Interviewer: A tryptophan closes the target chain, and it lies at the site in question, along with helices bearing both greasy and charged side chains. The target is hydroxyacylglutathione hydrolase from Sphingosinicella microcystinivorans: MLGGLPDATRVYPGHDYLKRNLGFTLSVEPGNAAALALVERMEGEPYFTTLGEERAINSFLRLGSPGIRGNLPELAEGAGELAVFLALRKRRDRW

The starting binder is a nanobody: QVQLQESGGGLVQPGGSLRLSCAASGTIFSLSYMGWYRQAPGKERELVASINVNGKPKYAESVEGRFTISRDNVKNTLYLQMNSLKPEDTAMYYCRDYFRDSWGQGTQVTVSS

The two are predicted to dock like this:
């Protein structure tokens, strides 16, 4: 239900969880500029994200991204967002 | 899950050189923010060198100009070339995967006459 909240909403996901999510996102979307910028900011503490930042860096909120789709060779041609989600879920479970 | 294994440590005279390796294995090792840390007995673990996702290196002041961090993404191996070694460089050296907060077991470097 995070999709309906304002982008400025602050999110406090725990520092170690955010680090793992950024690492995962960059493994499937290496050119994600928001994720790369956020990695540089995380060297300062304490840290939080906004909901807008979560939407920019969380792969499960970016199912339509051509960058993500291009890095999931297991997807069938013409795969819908459910297939993208499942591919990401399978990779994340092993990551 | 990622496993890290350091190697290349040993005993060396002052002014000598060593090259440390950190082999990464496991399920995923495609993009990493990696670093070398060291800990001397009775001291806190400190950052020696890191290399971010863009391949940009960063060094502690105490080692800049003497140490070079590099990465081989084909072999999934992180390196630390250590030149002009000093007794103060004596420590256990650890490899770290920043995003997973995973550490290797360490390799001992001893610089002594």
């Amino acid at each position: 239900m995070l999709g309906g909240l304002p982008d400025a909403t602050r999110v406090y996901p725990g520092h170690d969880y955010l680090k793992r999510n950024l690492g995962f996102t960059l493994s499937v979307e290496p050119g994600n500029a928001a994720a790369l910028a956020l990695v540089e900011r995380m060297e300062g503490e304490p840290y939080f994200t906004t909901l807008g930042e979560e939407r920019a860096i969380n792969s499960f909120l970016r199912l339509g991204s051509p960058g993500i789709r291009g890095n999931l060779p297991e997807l069938a041609e013409g795969a819908g967002e459910l297939a993208v989600f499942l591919a990401l879920r399978k990779r994340r479970d092993r990551w | 899950q990622v496993q890290l294994q350091e190697s290349g440590g040993g005993l060396v005279q002052p002014g000598g050189s060593l090259r440390l390796s950190c082999a990464a294995s496991g399920t995923i090792f495609s993009l990493s923010y990696m670093g070398w840390y060291r800990q001397a007995p009775g001291k806190e673990r400190e950052l020696v060198a890191s290399i971010n996702v863009n391949g940009k290196p960063k060094y502690a002041e105490s080692v800049e100009g003497r140490f070079t961090i590099s990465r081989d993404n084909v072999k999934n191996t992180l390196y630390l070339q250590m030149n002009s070694l000093k007794p103060e460089d004596t420590a256990m050296y650890y490899c770290r995967d920043y995003f997973r907060d995973s550490w290797g077991q360490g390799t001992q470097v001893t610089v002594s006459s």

Designer: All structures and outcomes here come from comparing computed models, and none is measured. Numbering runs sequentially along each chain, with no antibody scheme.

Interviewer: The first candidate swaps T27S and I28L in the binder's CDR1 loop and F99L in CDR3. Is the target predicted to be bound less tightly?

Designer: The starting binder has no reliable placement, so the old residues have no known partners. Yes, less tightly. The candidate is unsettled too, leaving no contacts to explain why.

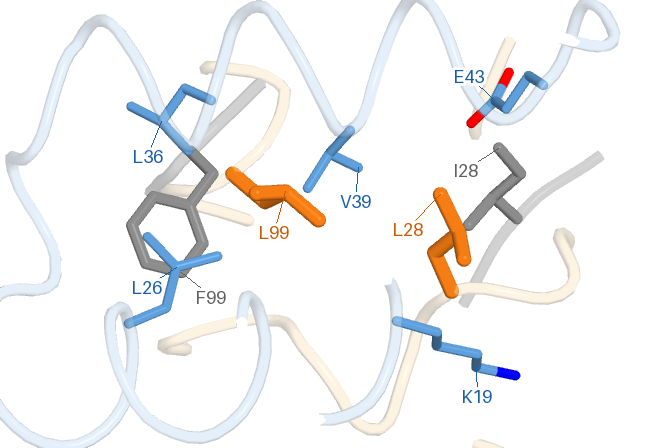
F99L and I28L near target Lys19, Leu26 and Val39, with the old binder overlaid on the new pose, old side chains gray, new ones orange and target residues blue. These views use one predicted model apiece and draw its polar contacts as dashes; some don't hold up in repeat predictions, and the text doesn't count them.

Interviewer: How would you rate Y33F in CDR1 together with F99L?

Designer: Again the old contacts are unknown. Harmful, most likely. The pair removes a hydroxyl and an aromatic ring, but with no dependable pose I can't say which matters.

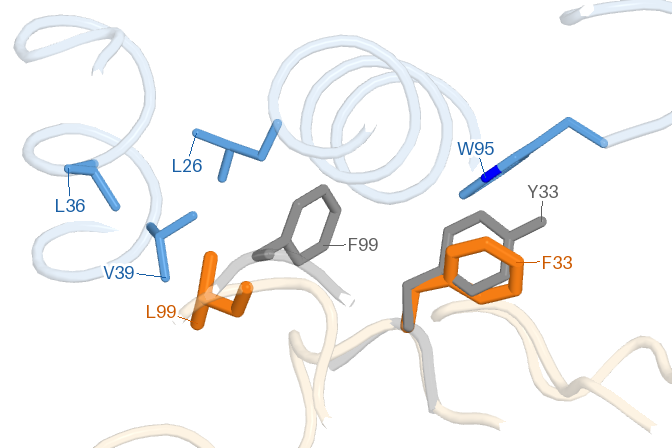
F99L and Y33F near target Leu26, Leu36 and Val39, with the old binder overlaid on the new pose.

Interviewer: Is predicted binding lower or higher after I28S, Y33D and, in CDR2, N54P?

Designer: These residues also lack defined partners. Lower, and the binder still finds no clear position, so the cause is open. The starting design remains the parent sequence, the one each candidate builds on and is compared with.

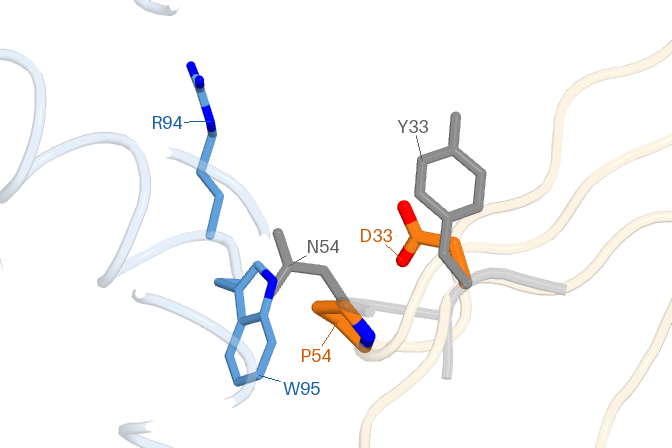
Y33D and N54P near target Arg94 and Trp95, with the old binder overlaid on the new pose.

Interviewer: How do V53P and K56R in CDR2, with Y98N in CDR3, compare with the parent sequence?

Designer: None of the old residues has an assignable contact. This candidate probably outperforms it, and we keep all three swaps. A pose emerges: binder Pro53 rests on target Leu26 and Val39, Arg56 forms a salt bridge with target Glu40, and Asn98 grazes target Lys19. Proline may stiffen the loop against a hydrophobic patch while arginine pairs with the acid beside it, though their shares can't be separated.

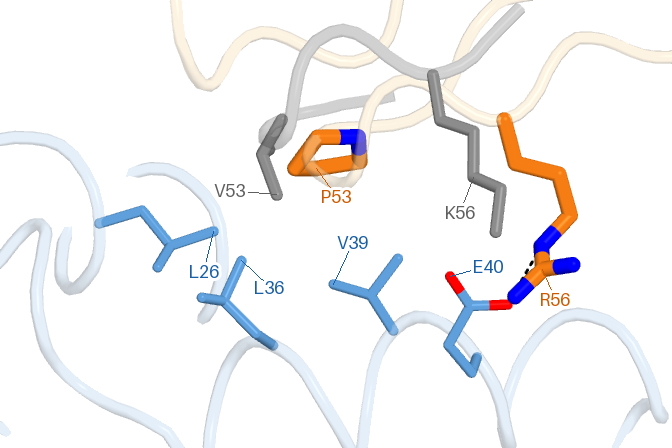
V53P and K56R with target Leu26, Leu36, Val39 and Glu40.

Interviewer: Is a variant with S32V, R56K and N98R expected to be a stronger binder?

Designer: Binder Ser32 has no lasting contact, Arg56 holds the Glu40 bridge, and Asn98 just reaches Lys19. No, weaker, and the pose becomes uncertain. Lysine may bridge less well, or Arg98 may repel the target's Lys19.

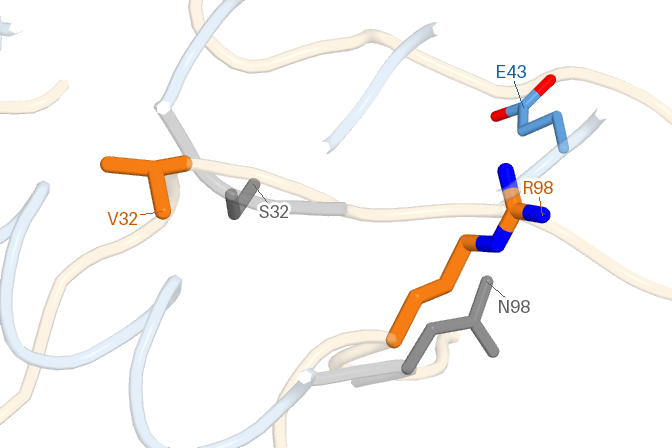
N98R and S32V with target Glu43.

Interviewer: Will N54L alone loosen the predicted hold on the target?

Designer: Binder Asn54 lies against target Leu36 and hydrogen-bonds to its backbone and to Glu40. No, the hold is about equal, so the parent sequence stays. Leucine leans on both residues without those bonds. Binder Arg100 gains a backbone bond to target Arg20, while Asn52 loses Glu40 and Phe99 loses Val39. The gains and losses seem to cancel.

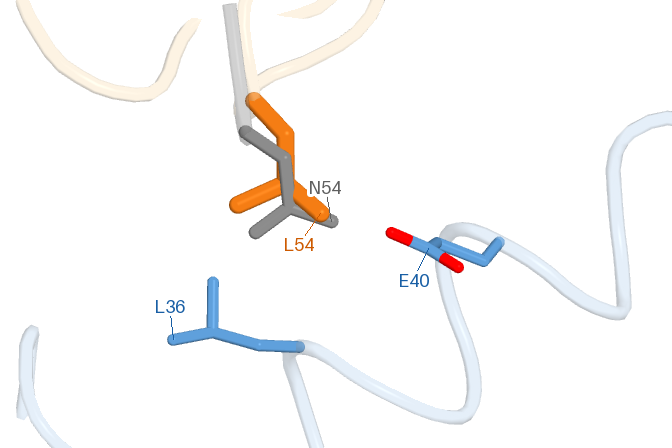
N54L with target Leu36 and Glu40.

Interviewer: Rate L31M, N52H and F99W as a set.

Designer: Binder Leu31 touches target Leu26 and Pro30, Asn52 hydrogen-bonds to Glu40 and Glu43, and Phe99 lies across Lys19, Gly23, Leu26 and Val39. Very harmful, most likely, with no trustworthy pose left. Glycine's lack of a side chain leaves room on the helix for a ring, but tryptophan may be too large. The other swaps disturb contacts as well.

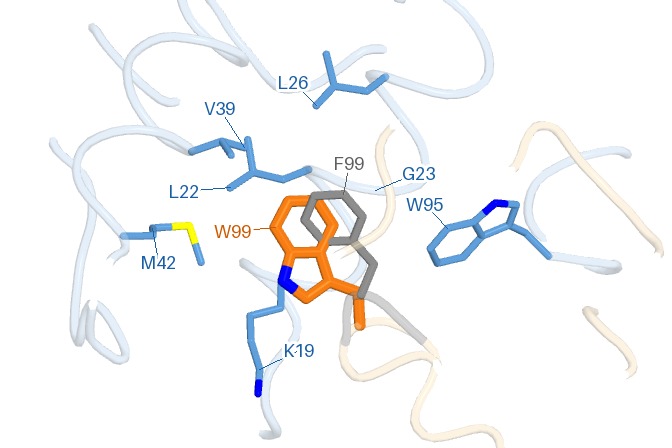
F99W with target Lys19, Gly23, Leu26 and Val39.

Interviewer: Does modelled binding go down or up with Y33D, R56Y and F99W?

Designer: Binder Tyr33 touches target Val39 and Glu43, hydrogen-bonding to the latter. Arg56 bridges to Glu40, and Phe99 covers the Gly23 patch. Far down, and the binder loses its clear placement. Adding an acid and removing a positive charge near the target's glutamates plausibly hurts, on top of the bulkier ring.

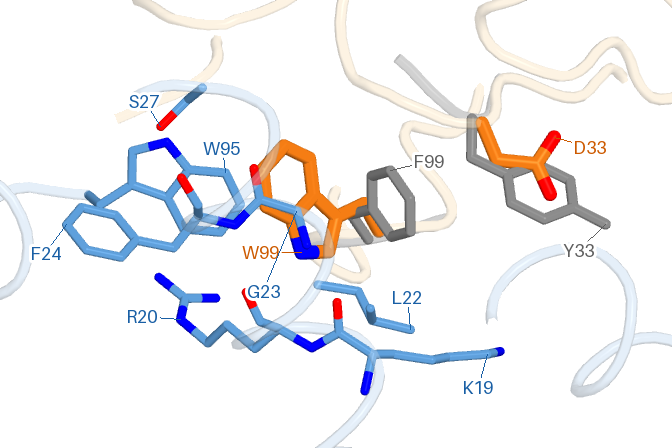
F99W and Y33D near target Lys19, Arg20 and Gly23, with the variant overlaid on the earlier pose.

Interviewer: How does N52R fare against the parent sequence?

Designer: Binder Asn52 offers neutral hydrogen bonds to target Glu40 and Glu43. The candidate probably does better, and becomes the parent sequence. Arg52 lies along Glu40 and forms salt bridges with both acids, so a long, positive side chain appears to suit this spot. Elsewhere, binder Phe99 adds target Leu22 and Arg100 bonds to Arg20, though some contacts go, including Tyr33 against Glu43.

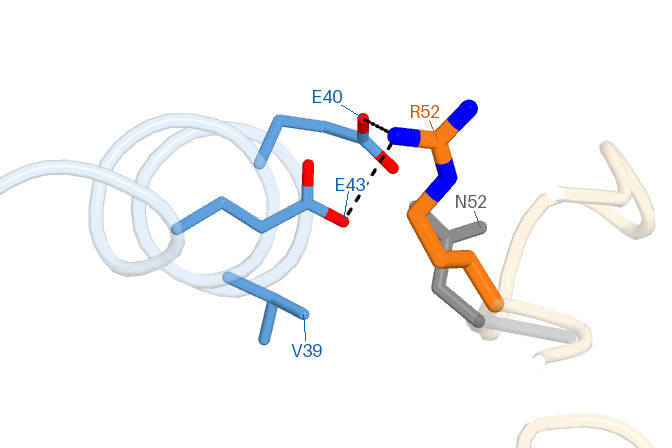
N52R with target Val39, Glu40 and Glu43.

Interviewer: Would Y33I with F99I be predicted to bind more strongly?

Designer: Binder Tyr33 touches target Val39, and Phe99 spans Lys19, Leu22, Gly23, Leu26 and Val39. No, more weakly. Ile33 keeps Val39, but Ile99 reaches only Val39 and Met42. Salt bridges from binder Arg52 to Glu40 and Lys58 to Glu43 also vanish. A branched chain may cover the patch less well than a flat ring.

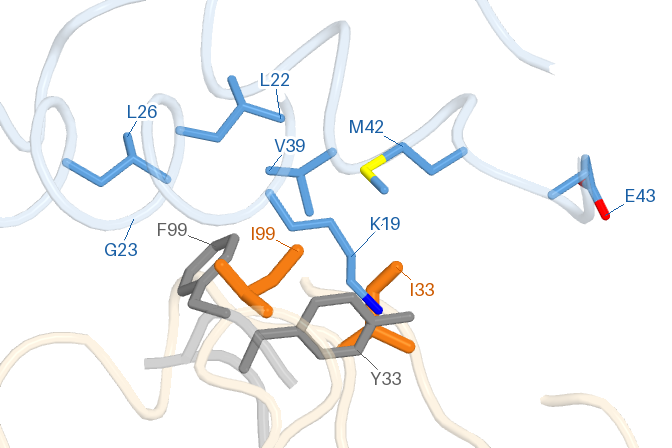
F99I and Y33I with target Gly23, Leu26, Val39 and Met42.

Interviewer: Should we expect a looser grip after F29Y and F99Y?

Designer: Binder Phe29 rests on target Leu26, which Phe99 also covers as part of its patch. Yes, much looser, with no convincing pose. Each swap adds only a hydroxyl, but burying one without a hydrogen-bond partner is costly, which may be the trouble at either position.

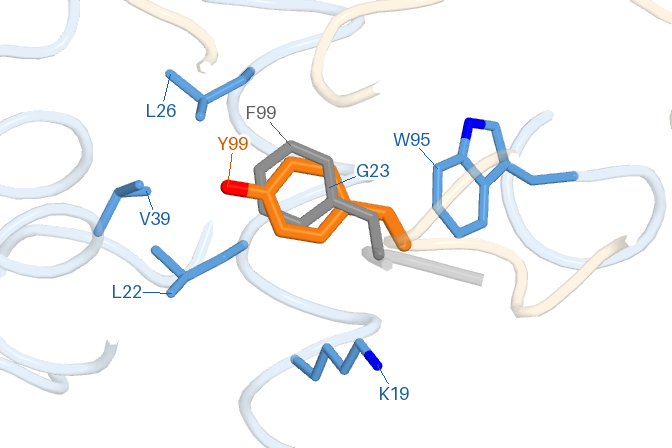
F99Y with target Leu22, Gly23, Leu26 and Val39.

Interviewer: What is your rating of F29H with F99N?

Designer: The same two phenylalanines are involved, both against target Leu26. Severely harmful, most likely, and the model can no longer place the binder with confidence. Both replacements are polar, which probably suits this greasy surface poorly.

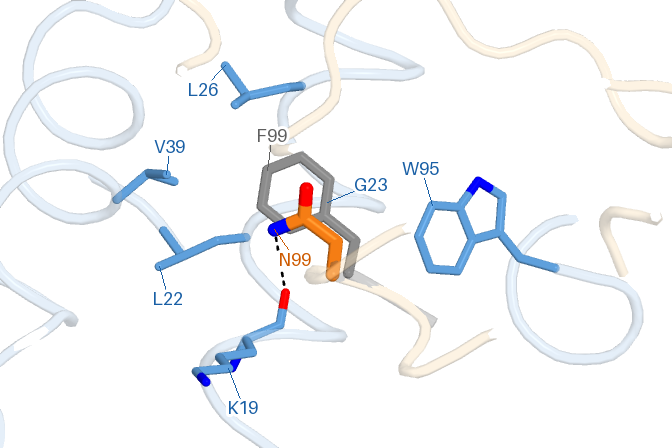
F99N with target Leu22, Gly23, Leu26 and Val39.

Interviewer: Is computed binding lower or higher with N54L and P57I together?

Designer: Binder Asn54 now hydrogen-bonds only to target Glu40, and Pro57 makes no steady contact. Higher, so both carry forward. Leu54 nestles against Leu36 and Glu40 and bonds to Glu40 through its backbone. Arg52 trades its salt bridges for hydrogen bonds to the backbone of target Val39, Glu40 and Met42, where the helix ends. Ile57 stays off the target. Since N54L was neutral earlier, the gain may depend on Arg52 being present or on the loop relaxing without Pro57.

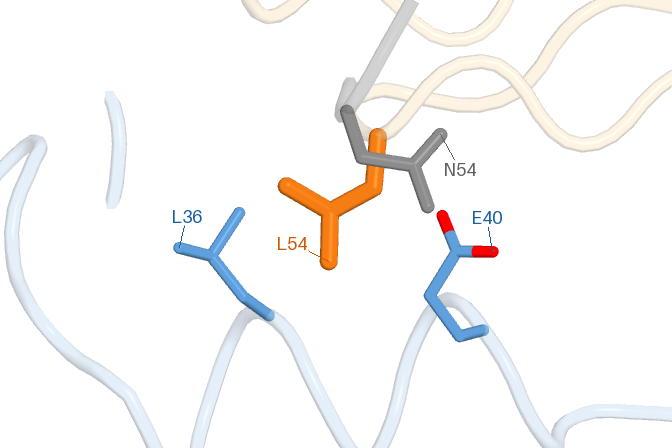
N54L with target Leu36 and Glu40.

Interviewer: Evaluate R100S, in CDR3, against this parent sequence.

Designer: Binder Arg100 lies against target Trp95, that closing tryptophan, and its backbone bonds to Arg20. The candidate probably underperforms. Ser100 still touches Trp95, but the Arg20 bond goes, as does a backbone bond between binder Gln1 and target Arg94. New contacts elsewhere don't compensate. Arginine's long, flat-tipped side chain may sit better against the ring and so steady the loop.

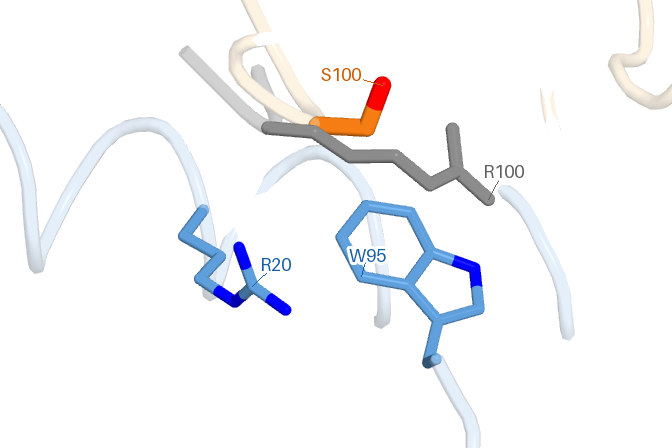
R100S with target Arg20 and Trp95.

Interviewer: Do R52K, R56K and F99L make a stronger binder in the model?

Designer: Binder Arg52 bonds to the backbone at the helix end. Arg56 bonds to the backbone of target Glu40 and bridges to Glu43. Phe99 covers Leu22, Gly23, Leu26 and Val39, with a backbone bond to Arg20. No, a weaker one. Lys52 preserves the arginine's contacts, while Lys56 keeps only the bridge. Leu99 touches Lys19, Gly23 and Val39 but gives up Leu22, Leu26 and Arg20, and binder Leu54 leaves Leu36. Conserving charge and greasiness apparently isn't enough.

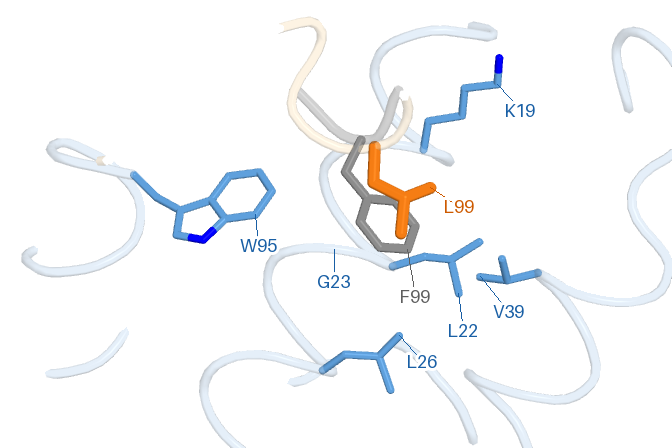
F99L with target Lys19, Leu22, Gly23, Leu26 and Val39.

Interviewer: Is the target predicted to be held less tightly after R100W?

Designer: Binder Arg100 again starts with its Trp95 contact and Arg20 bond. Yes, far less tightly, and no reliable pose remains. As both a small residue and a bulky aromatic fall short, the position may need arginine's mix of reach, flexibility and charge.

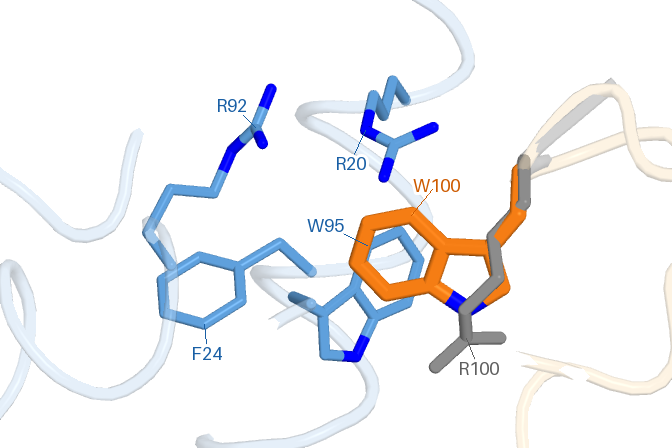
R100W near target Arg20, Phe24, Arg92 and Trp95, with the variant overlaid on the earlier pose.

Interviewer: How do you rate F29I, L31I and M34I, all in CDR1?

Designer: In this parent sequence, binder Leu31 touches target Pro30, while Phe29 and Met34 have no persistent contact. Beneficial, most likely, and the swaps are kept. Ile31 reaches Leu26 as well as Pro30, and the other isoleucines stay clear of the target. Binder Tyr33 gains Lys19, Arg52 rests on Val39 and Pro53 gains Leu36, although Phe99 loses Leu22 and the backbone bonds from Gln1 and Leu54 disappear. The loop may simply seat better, but no single swap can claim that.

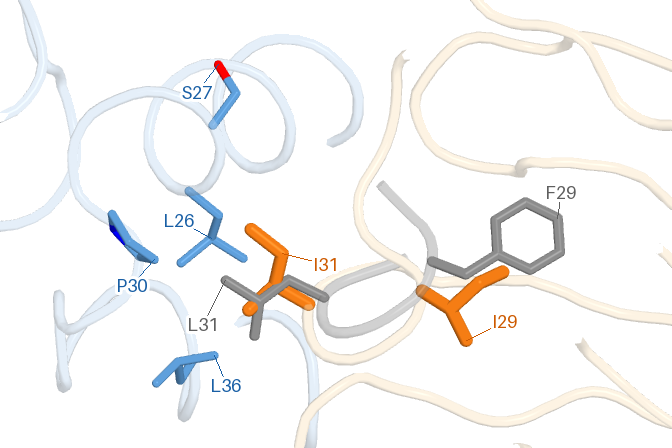
L31I and F29I with target Leu26, Ser27, Pro30 and Leu36.

Interviewer: Which design comes out best overall?

Designer: That last candidate, predicted to bind far better than the start, with a moderately confident interface: QVQLQESGGGLVQPGGSLRLSCAASGTIISISYIGWYRQAPGKERELVASIRPLGRIKYAESVEGRFTISRDNVKNTLYLQMNSLKPEDTAMYYCRDNFRDSWGQGTQVTVSS

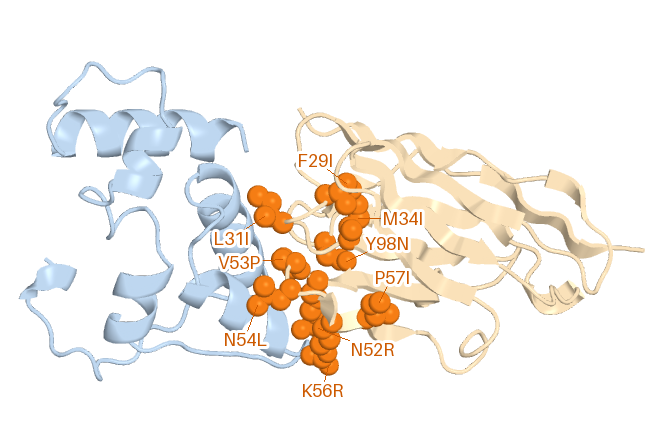
The final complex, with the target pale blue, the binder pale orange and side chains that differ from the start as orange spheres.

Interviewer: So what does this target want from a binder?

Designer: The predictions favor nonpolar cover for its helical patch: binder Phe99 over target Lys19, Gly23, Leu26 and Val39, Ile31 on Leu26 and Pro30, and Pro53 and Leu54 around Leu36, with Tyr33 against Lys19. They favor arginines at binder positions 52 and 56, where target Glu40, Glu43 and exposed backbone oxygens offer partners, and at 100, against Trp95. Arg52 and Arg100 have the clearest support, from single swaps.

They disfavor serine or tryptophan at 100. Every candidate replacing Phe99 or Tyr33, or giving up Arg56, also fares worse, though always with other swaps alongside. Binder Arg96 still sits close to target Lys19, a possible repulsion left untested. Going by the models, avoid polar groups on the greasy patch, acids facing the glutamates, and anything bulkier than phenylalanine over Gly23.